# Side-chain swaps in an antibody Fv against a protein kinase domain-containing protein

The target was a protein kinase domain-containing protein, possibly just one domain of it.

Target sequence: MINHGKVRSTEKPENILIDEKSVWVHTNIEPICETIDEHEFNGYEYDMIQYDKDEYIKYITENQNQQITDVQLALVEIYESMGV

Starting Fv, with heavy (HC) and light (LC) chains each numbered sequentially: VH: EVQLVESGAEVKKPGASVKVSCKASGYTSDYHGIHWVRQAPGQRLEWMGWILPKYGPFKYSQKFQDRVTITRDTSASTAYMELSSLRSEDTAIYYCAREKSFDSDSDDGYDIVTLAYWGQGTLVTVSS VL: QSALTQPASVSGSPGQSITISCTGTSSDVLEDNSVSWFQQHPGKAPKLMLYDDSKRPSGVSSRFSGSKSGNTASLTISGLQAEDEADYYCSSENYPTIIVFGGGTKLTVL

The predicted pose of the binder on its target:
């Protein structure tokens, strides 16, 4: 995983880009308009993280497992509320 | 083998702009960032900024952010650095440098070496 | 006001070992970051000698070694040779896109 931090671009990035080697995750995408010395910059500022594909799969898998755990806990609470 | 060839030396007057090109050849990939680093005579190396050619995101050092513009032309495998409002203190050699990635034999799986390959440098002289 | 401090010069005789230091002003400048070392001969572009504190790129002699302890990184050159006479720069990388350089050290081989 490479955390590139906050970057700028002229075009709006996709939230997730998948290429041959990497999965690029873009978050906190905000439009910006700045004027510097009579020049206007219009573009985007965002956070960029680059994963290799094995890392991204592991990240998604862990997130899915947490969601499953949350559902299991909710089912236990529902079952107990039913007076069993 | 990766080679970075920069444009020729330039002589400029204060207040002008300069645009230096950096053409990559050999085994190249748009996934590898291009950095710009300058060195004034007898002075340290200074990082100026970075661009990722594949998707175009860029970042500038705080020192240069008001005067530097870094761009690319992926069809020509070329990056550009433009420095405006030149001063005599901007007299320096301007280098481009490229990242290198390593295979997943390491524990990190995907390892990047910044500044692995360097251009020959472009002398920019700013004199009145 | 440099964030990375190196000695201005060091010297050694052929066959000796020398060490060049690189010290950060705080832990977020050097200790927590990847350190690289560059060799620069007069009139030439810098050459990467070490990355990620101590790793050598292909083609770099094993006479070059690196270490980091606390907020100080070190480049050691063993078996000093005449061609090792050059300027040496350390760098610190918080992300692969943010780089700070030391002031450089001139190595003289006597």
């Amino acid at each position: 995983m490479i955390n590139h931090g906050k970057v700028r671009s002229t075009e709006k990035p996709e939230n997730i880009l998948i290429d041959e080697k990497s999965v690029w995750v873009h978050t906190n995408i905000e439009p910006i308009c700045e004027t510097i010395d009579e020049h206007e910059f219009n573009g985007y500022e965002y956070d960029m993280i680059q994963y290799d594909k094995d890392e991204y799969i592991k990240y998604i898998t862990e997130n899915q497992n947490q969601q499953i755990t949350d559902v299991q806990l909710a089912l236990v609470e529902i079952y107990e509320s039913m007076g069993v | 083998e990766v080679q970075l060839v920069e444009s020729g030396a330039e002589v400029k007057k204060p207040g002008a702009s300069v645009k230096v090109s950096c053409k990559a050849s050999g085994y190249t990939s748009d996934y590898h960032g291009i950095h710009w680093v300058r060195q004034a005579p007898g002075q340290r190396l200074e990082w100026m900024g970075w661009i990722l050619p594949k998707y175009g995101p860029f970042k500038y050092s705080q020192k240069f952010q008001d005067r530097v513009t870094i761009t690319r032309d992926t069809s020509a495998s070329t990056a550009y650095m433009e420095l405006s409002s030149l001063r005599s203190e901007d007299t320096a050699i301007y280098y481009c440098a490229r990242e290198k990635s390593f295979d997943s034999d390491s524990d990190d799986g995907y390892d990047i070496v910044t500044l692995a390959y360097w251009g020959q440098g472009t002398l920019v002289t700013v004199s009145s | 006001q440099s964030a990375l401090t190196q000695p201005a010069s060091v010297s050694g005789s052929p066959g000796q070992s020398i060490t060049i230091s690189c010290t950060g002003t705080s832990s977020d400048v050097l200790e927590d970051n990847s350190v690289s070392w560059f060799q620069q001969h007069p009139g030439k572009a810098p050459k990467l000698m070490l990355y990620d504190d101590s790793k050598r790129p292909s083609g770099v002699s094993s006479r070059f070694s690196g270490s980091k302890s606390g907020n100080t990184a070190s480049l050691t050159i063993s078996g000093l040779q005449a061609e090792d006479e050059a300027d040496y720069y350390c760098s610190s990388e918080n992300y692969p896109t943010i780089i700070v350089f030391g002031g450089g050290t001139k190595l003289t081989v006597l």

All structures and binding changes here were predicted by computer, with nothing measured in the lab.

## Round 1: HC L52P

The swap L52P in CDR-H2 was predicted to destabilize the complex severely. HC Leu52 had rested against target Trp24, whereas the proline variant could not be placed on the target with confidence. Proline has a shorter reach and no backbone NH, so it may have both abandoned the indole and distorted the loop. The starting design remained the current lead.

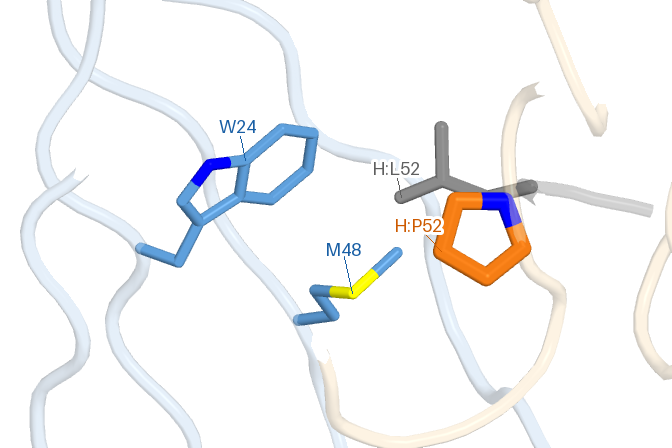
HC L52P near target Trp24 and Met48, with the old side chain in gray, the new one in orange and target residues in blue. These views use one predicted model apiece and draw its polar contacts as dashes; the text counts only contacts that most of the models share.

## Round 2: HC L52W

With L52W at the same position, the modelled interface deteriorated sharply. Leucine's contact with target Trp24 again gave way to an uncertain binding mode. Tryptophan is hydrophobic but far bulkier, and its failure alongside proline's suggested that this site depended on leucine's size and shape. Leucine was kept.

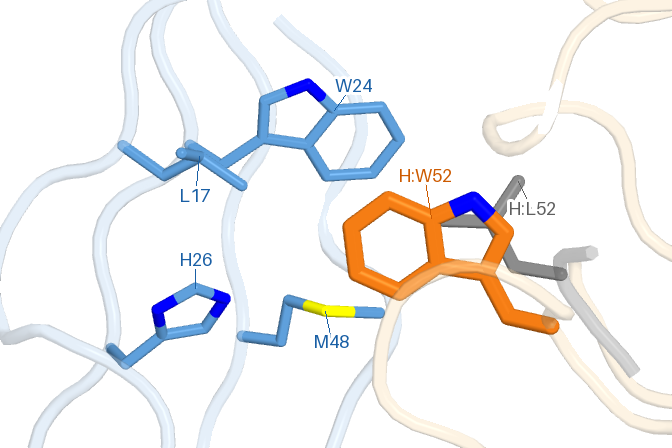
HC L52W with target Leu17, Trp24, His26 and Met48.

## Round 3: HC Y55E

The CDR-H2 swap Y55E came out behind in the prediction and was dropped. HC Tyr55 had lain against target Leu17 and Trp24 while hydrogen-bonding to Asp19. Glutamate kept only the Leu17 contact, and a new contact between HC Tyr31 and target Trp24 did not make up the difference. Tyrosine probably suited this mixed surface because it offers both a ring and a hydrogen-bond donor, while a carboxylate would tend to repel the aspartate.

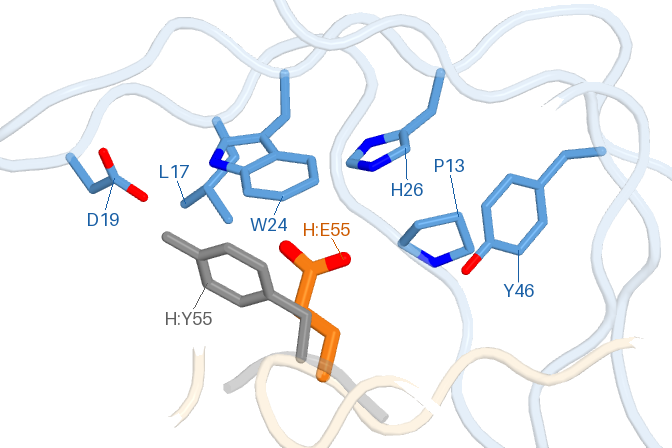
HC Y55E with target Pro13, Leu17, Asp19, Trp24, His26 and Tyr46.

## Round 4: HC I112A

I112A, in CDR-H3, was predicted to stabilize the complex, and this variant became the current lead. HC Ile112 had packed against target Ile2, which alanine only grazed.

Other contacts shifted too. HC Trp50 gained one with target His4, while LC Tyr95 lost His4 and LC Pro96 lost Ile2. HC Asp111 moved near target Glu55, an unpromising pairing of like charges. Removing bulk may have let the loops settle better against the target's N-terminal strand, although these mixed changes did not establish a cause.

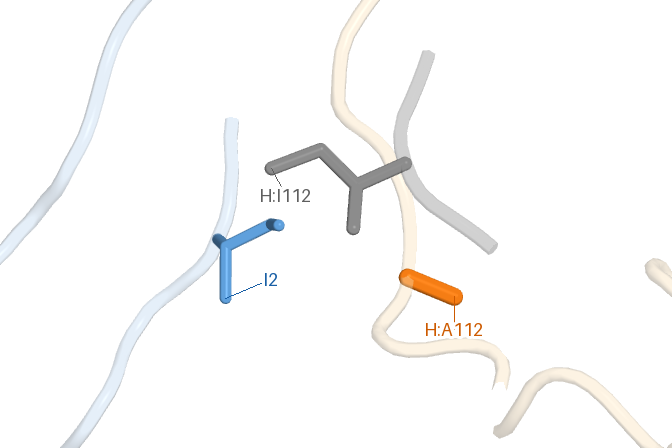
HC I112A beside target Ile2, with the old binder laid onto the new pose.

## Round 5: HC W50S

The CDR-H2 swap W50S was greatly inferior by the score and was discarded. In the current lead, HC Trp50 touched both His4 and Met48 of the target; with serine, no reliable arrangement emerged. A broad indole can cover a histidine ring and a methionine together, and a small polar side chain presumably left that space unfilled.

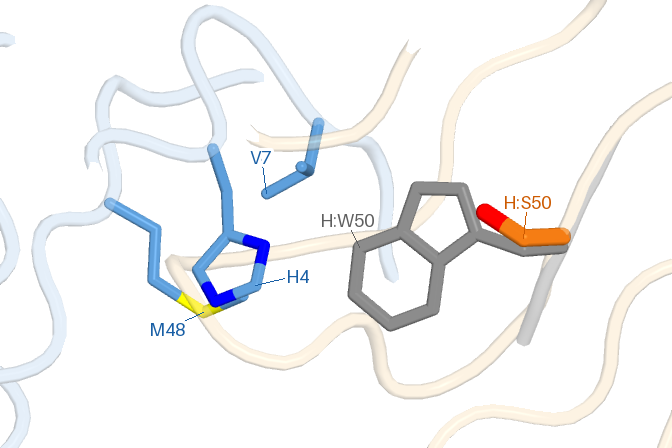
HC W50S with target His4, Val7 and Met48, the variant laid onto the earlier design's pose.

## Round 6: LC P96M

P96M, in CDR-L3, left the modelled interface about as good as before and was not adopted. LC Pro96 had only brushed target His4 and Gly5. Methionine packed against Gly5 and formed a backbone-to-backbone hydrogen bond with Asn3. HC Gly109, Tyr110 and Asp111 also gained contacts with target Met1, while LC Tyr95 lost its contact with Asn3. The added contacts around the target's N-terminus thus brought no net predicted benefit.

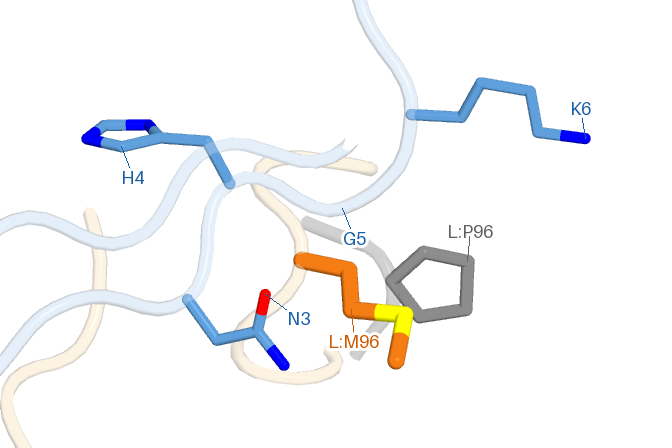
LC P96M with target Asn3, His4, Gly5 and Lys6.

## Round 7: HC G56L

The modelled interface deteriorated drastically with G56L in CDR-H2, so glycine stayed. HC Gly56 had made only glancing contact with target Arg8 and Ser9, yet the leucine variant had no dependable position on the target. Glycine fits tight spaces and allows backbone angles that other residues resist, and either property could have mattered here.

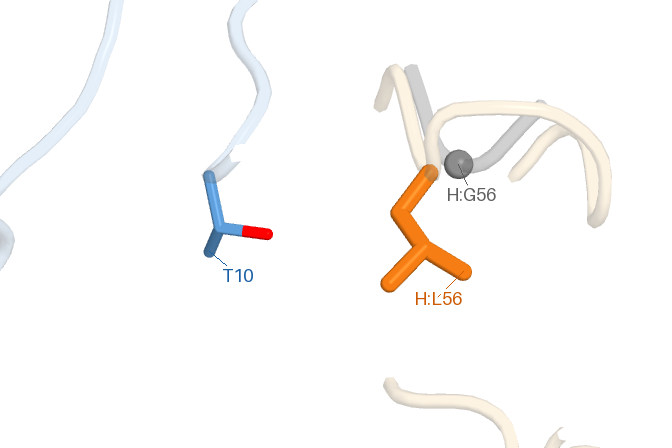
HC G56L beside target Thr10.

## Round 8: HC Y27H

Y27H, in CDR-H1, came out roughly level with the current lead in the prediction and was not carried forward. Neither tyrosine nor histidine made a lasting contact with the target, consistent with a position outside the binding surface.

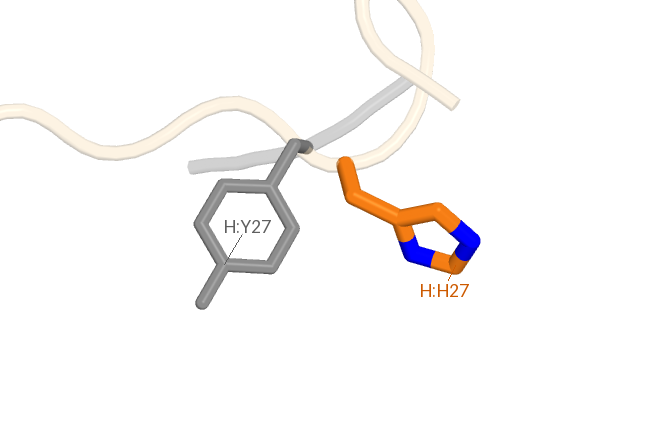
HC Y27H, with the old binder laid onto the new pose and no target residue close enough to draw.

## Round 9: HC F58E

The CDR-H2 swap F58E was predicted to destabilize the complex strongly and was set aside. HC Phe58 had packed against target Arg8 and Phe41, and its backbone had hydrogen-bonded to that of Arg8. The glutamate variant could not be docked with confidence.

A nearby arginine might seem to invite an acidic partner, but it also offers a long aliphatic stem and a flat guanidinium group. The phenyl ring probably exploited that surface and Phe41 together, helping to hold the two backbones in register.

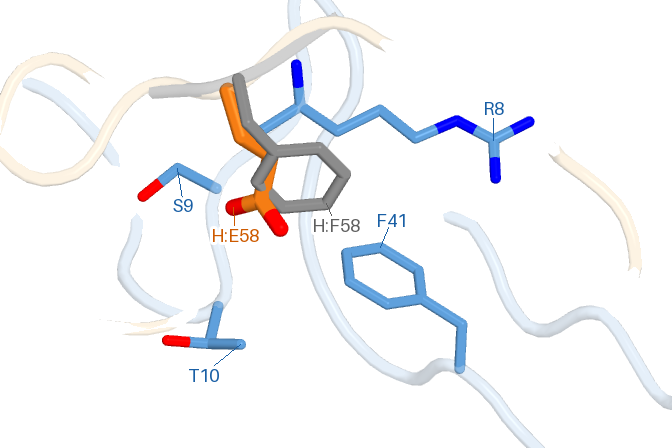
HC F58E with target Arg8, Ser9, Thr10 and Phe41.

## Round 10: HC Y110K

By the score, Y110K in CDR-H3 was about equal to the current lead, which was retained. HC Tyr110 had contacted target Ile2 and Gln50 and shared a backbone hydrogen bond with Met1. Lysine held no persistent contact, although neighbouring HC Asp111 picked up Ile2. Either that compensated, or the tyrosine had contributed little.

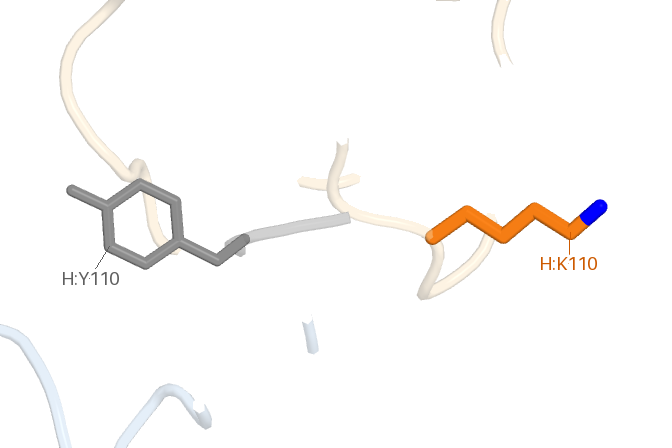
HC Y110K, with the old binder laid onto the new pose and no target residue near enough to show.

## Round 11: HC K59Y

K59Y, in CDR-H2, came out far behind in the prediction, and lysine was kept. HC Lys59 had donated a hydrogen bond to the backbone of target His4, whereas the tyrosine variant yielded no trustworthy complex. Lysine's slender, flexible chain can deliver an ammonium group to a backbone carbonyl, a geometry that a rigid ring probably could not reproduce.

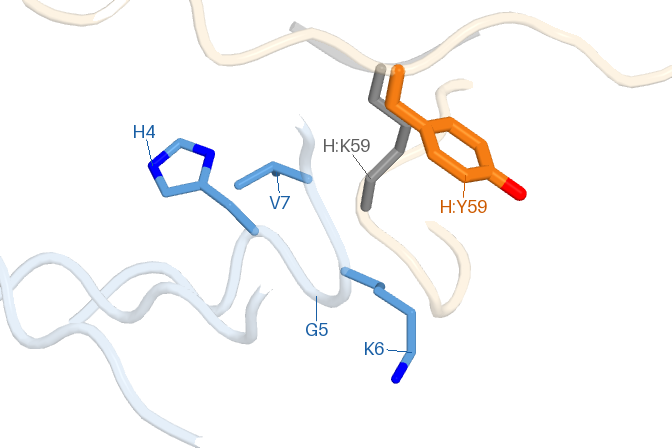
HC K59Y with target His4, Gly5, Lys6 and Val7.

## Round 12: LC Y95R

The CDR-L3 swap Y95R was predicted to make little difference and was not taken up. LC Tyr95 had leaned on target Asn3, while arginine found no regular partner. The ring's contact with this small polar residue appeared dispensable.

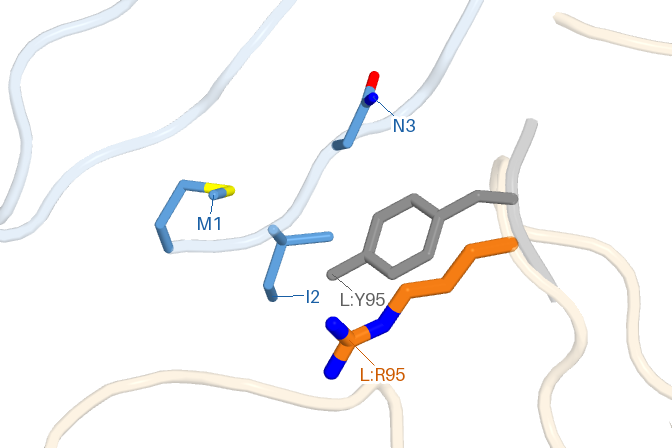
LC Y95R with target Met1, Ile2 and Asn3.

## Round 13: HC P57I

With P57I in CDR-H2, the modelled interface improved, and the variant became the current lead, carrying I112A with it. Proline and isoleucine both packed against target Val7 and Met48, so the contact partners alone did not explain the gain. The branched side chain may have fitted this hydrophobic patch more fully, or the loop may have benefited from losing proline's backbone constraint.

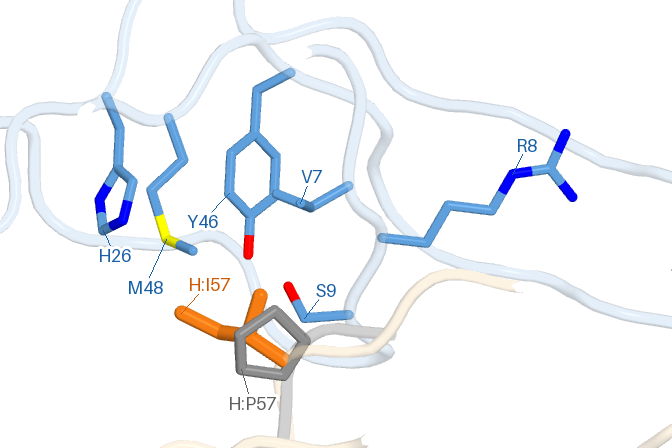
HC P57I with target Val7, Arg8, Ser9, His26, Tyr46 and Met48.

## Round 14: HC Y110H

Y110H, in CDR-H3, came out essentially even in the prediction and was not kept. In the current lead, HC Tyr110 touched target Ile2, Ser22, Gln50 and Asp52, with a hydrogen bond to Ser22 and a backbone one to Met1. Histidine maintained none of these. Together with the lysine result, this suggested that the tyrosine mattered much less than its many contacts implied.

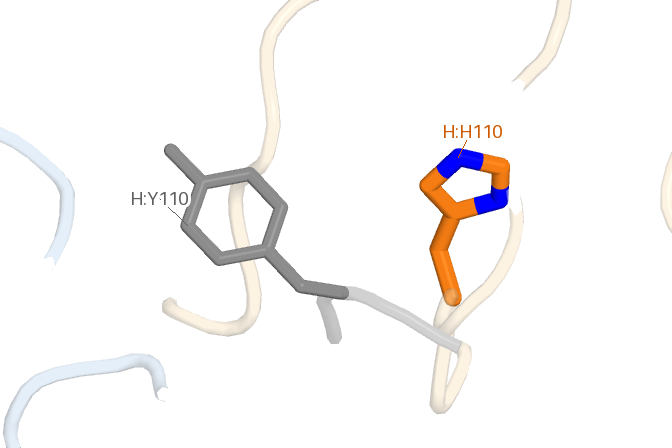
HC Y110H, with the old binder laid onto the new pose and no target residue within drawing range.

## Round 15: HC D111S

The CDR-H3 swap D111S was neither clearly superior nor inferior by the score, and the current lead stood. HC Asp111 had hydrogen-bonded to the backbone of target Met1 while sitting near the like-charged Glu55. Serine only skimmed Met1 and Ile2. Relief of the repulsion may have offset the lost bond, or both may have been minor.

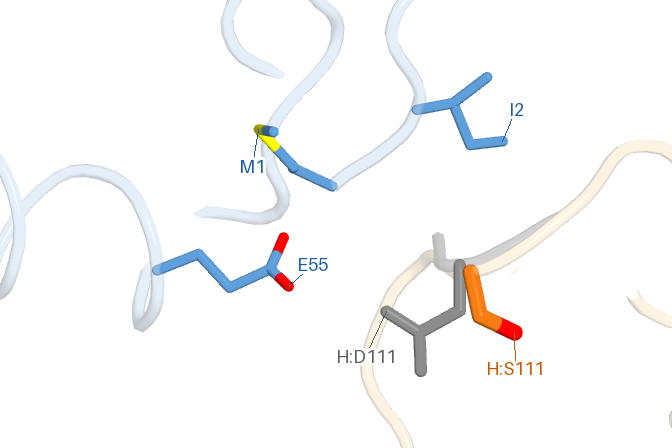
HC D111S with target Met1, Ile2 and Glu55.

## What the predictions favored

The best design combined HC I112A and HC P57I. It came out ahead of the starting Fv in the prediction, with a confidently modelled interface.

Final sequence: VH: EVQLVESGAEVKKPGASVKVSCKASGYTSDYHGIHWVRQAPGQRLEWMGWILPKYGIFKYSQKFQDRVTITRDTSASTAYMELSSLRSEDTAIYYCAREKSFDSDSDDGYDAVTLAYWGQGTLVTVSS VL: QSALTQPASVSGSPGQSITISCTGTSSDVLEDNSVSWFQQHPGKAPKLMLYDDSKRPSGVSSRFSGSKSGNTASLTISGLQAEDEADYYCSSENYPTIIVFGGGTKLTVL

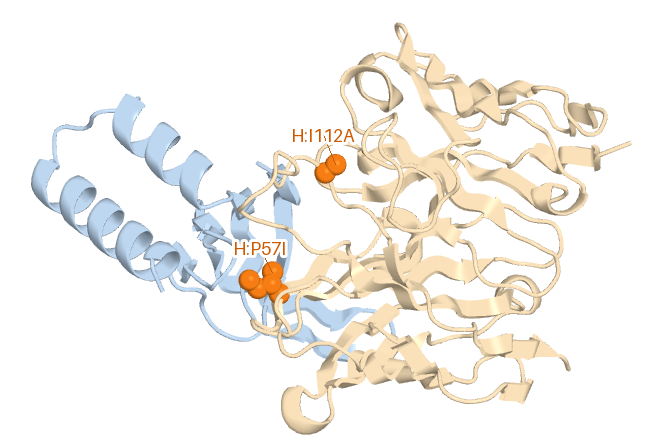
The whole final complex, with the target in pale blue, the binder in pale orange and the side chains that differ from the start as orange spheres.

The predictions placed most of the burden on CDR-H2, lying against the target's strands. They favored large aromatics at HC Trp50, over target His4 and Met48, and at HC Phe58, against Arg8 and Phe41. Medium-sized aliphatic side chains suited the hydrophobic sites, with HC Leu52 on target Trp24 and HC Ile57 on Val7 and Met48. HC Tyr55 supplied a ring for target Leu17 and Trp24 and a donor for Asp19, HC Lys59 reached the target's His4 backbone, and HC Gly56 was best left small.

Near the target's N-terminus, alanine was preferred to isoleucine at HC 112, while HC 110 and 111 and LC 95 and 96 tolerated the swaps tried without gain. HC Tyr31, against target Asp19 to Lys21, and LC Thr97, hydrogen-bonded to Asn3 and His4, also lay in the final modelled interface, but their importance went untested.

The changes to avoid, according to the predictions, were acidic or small polar replacements for the CDR-H2 aromatics, proline or tryptophan at HC 52, added bulk at HC 56, and a rigid ring in place of HC Lys59.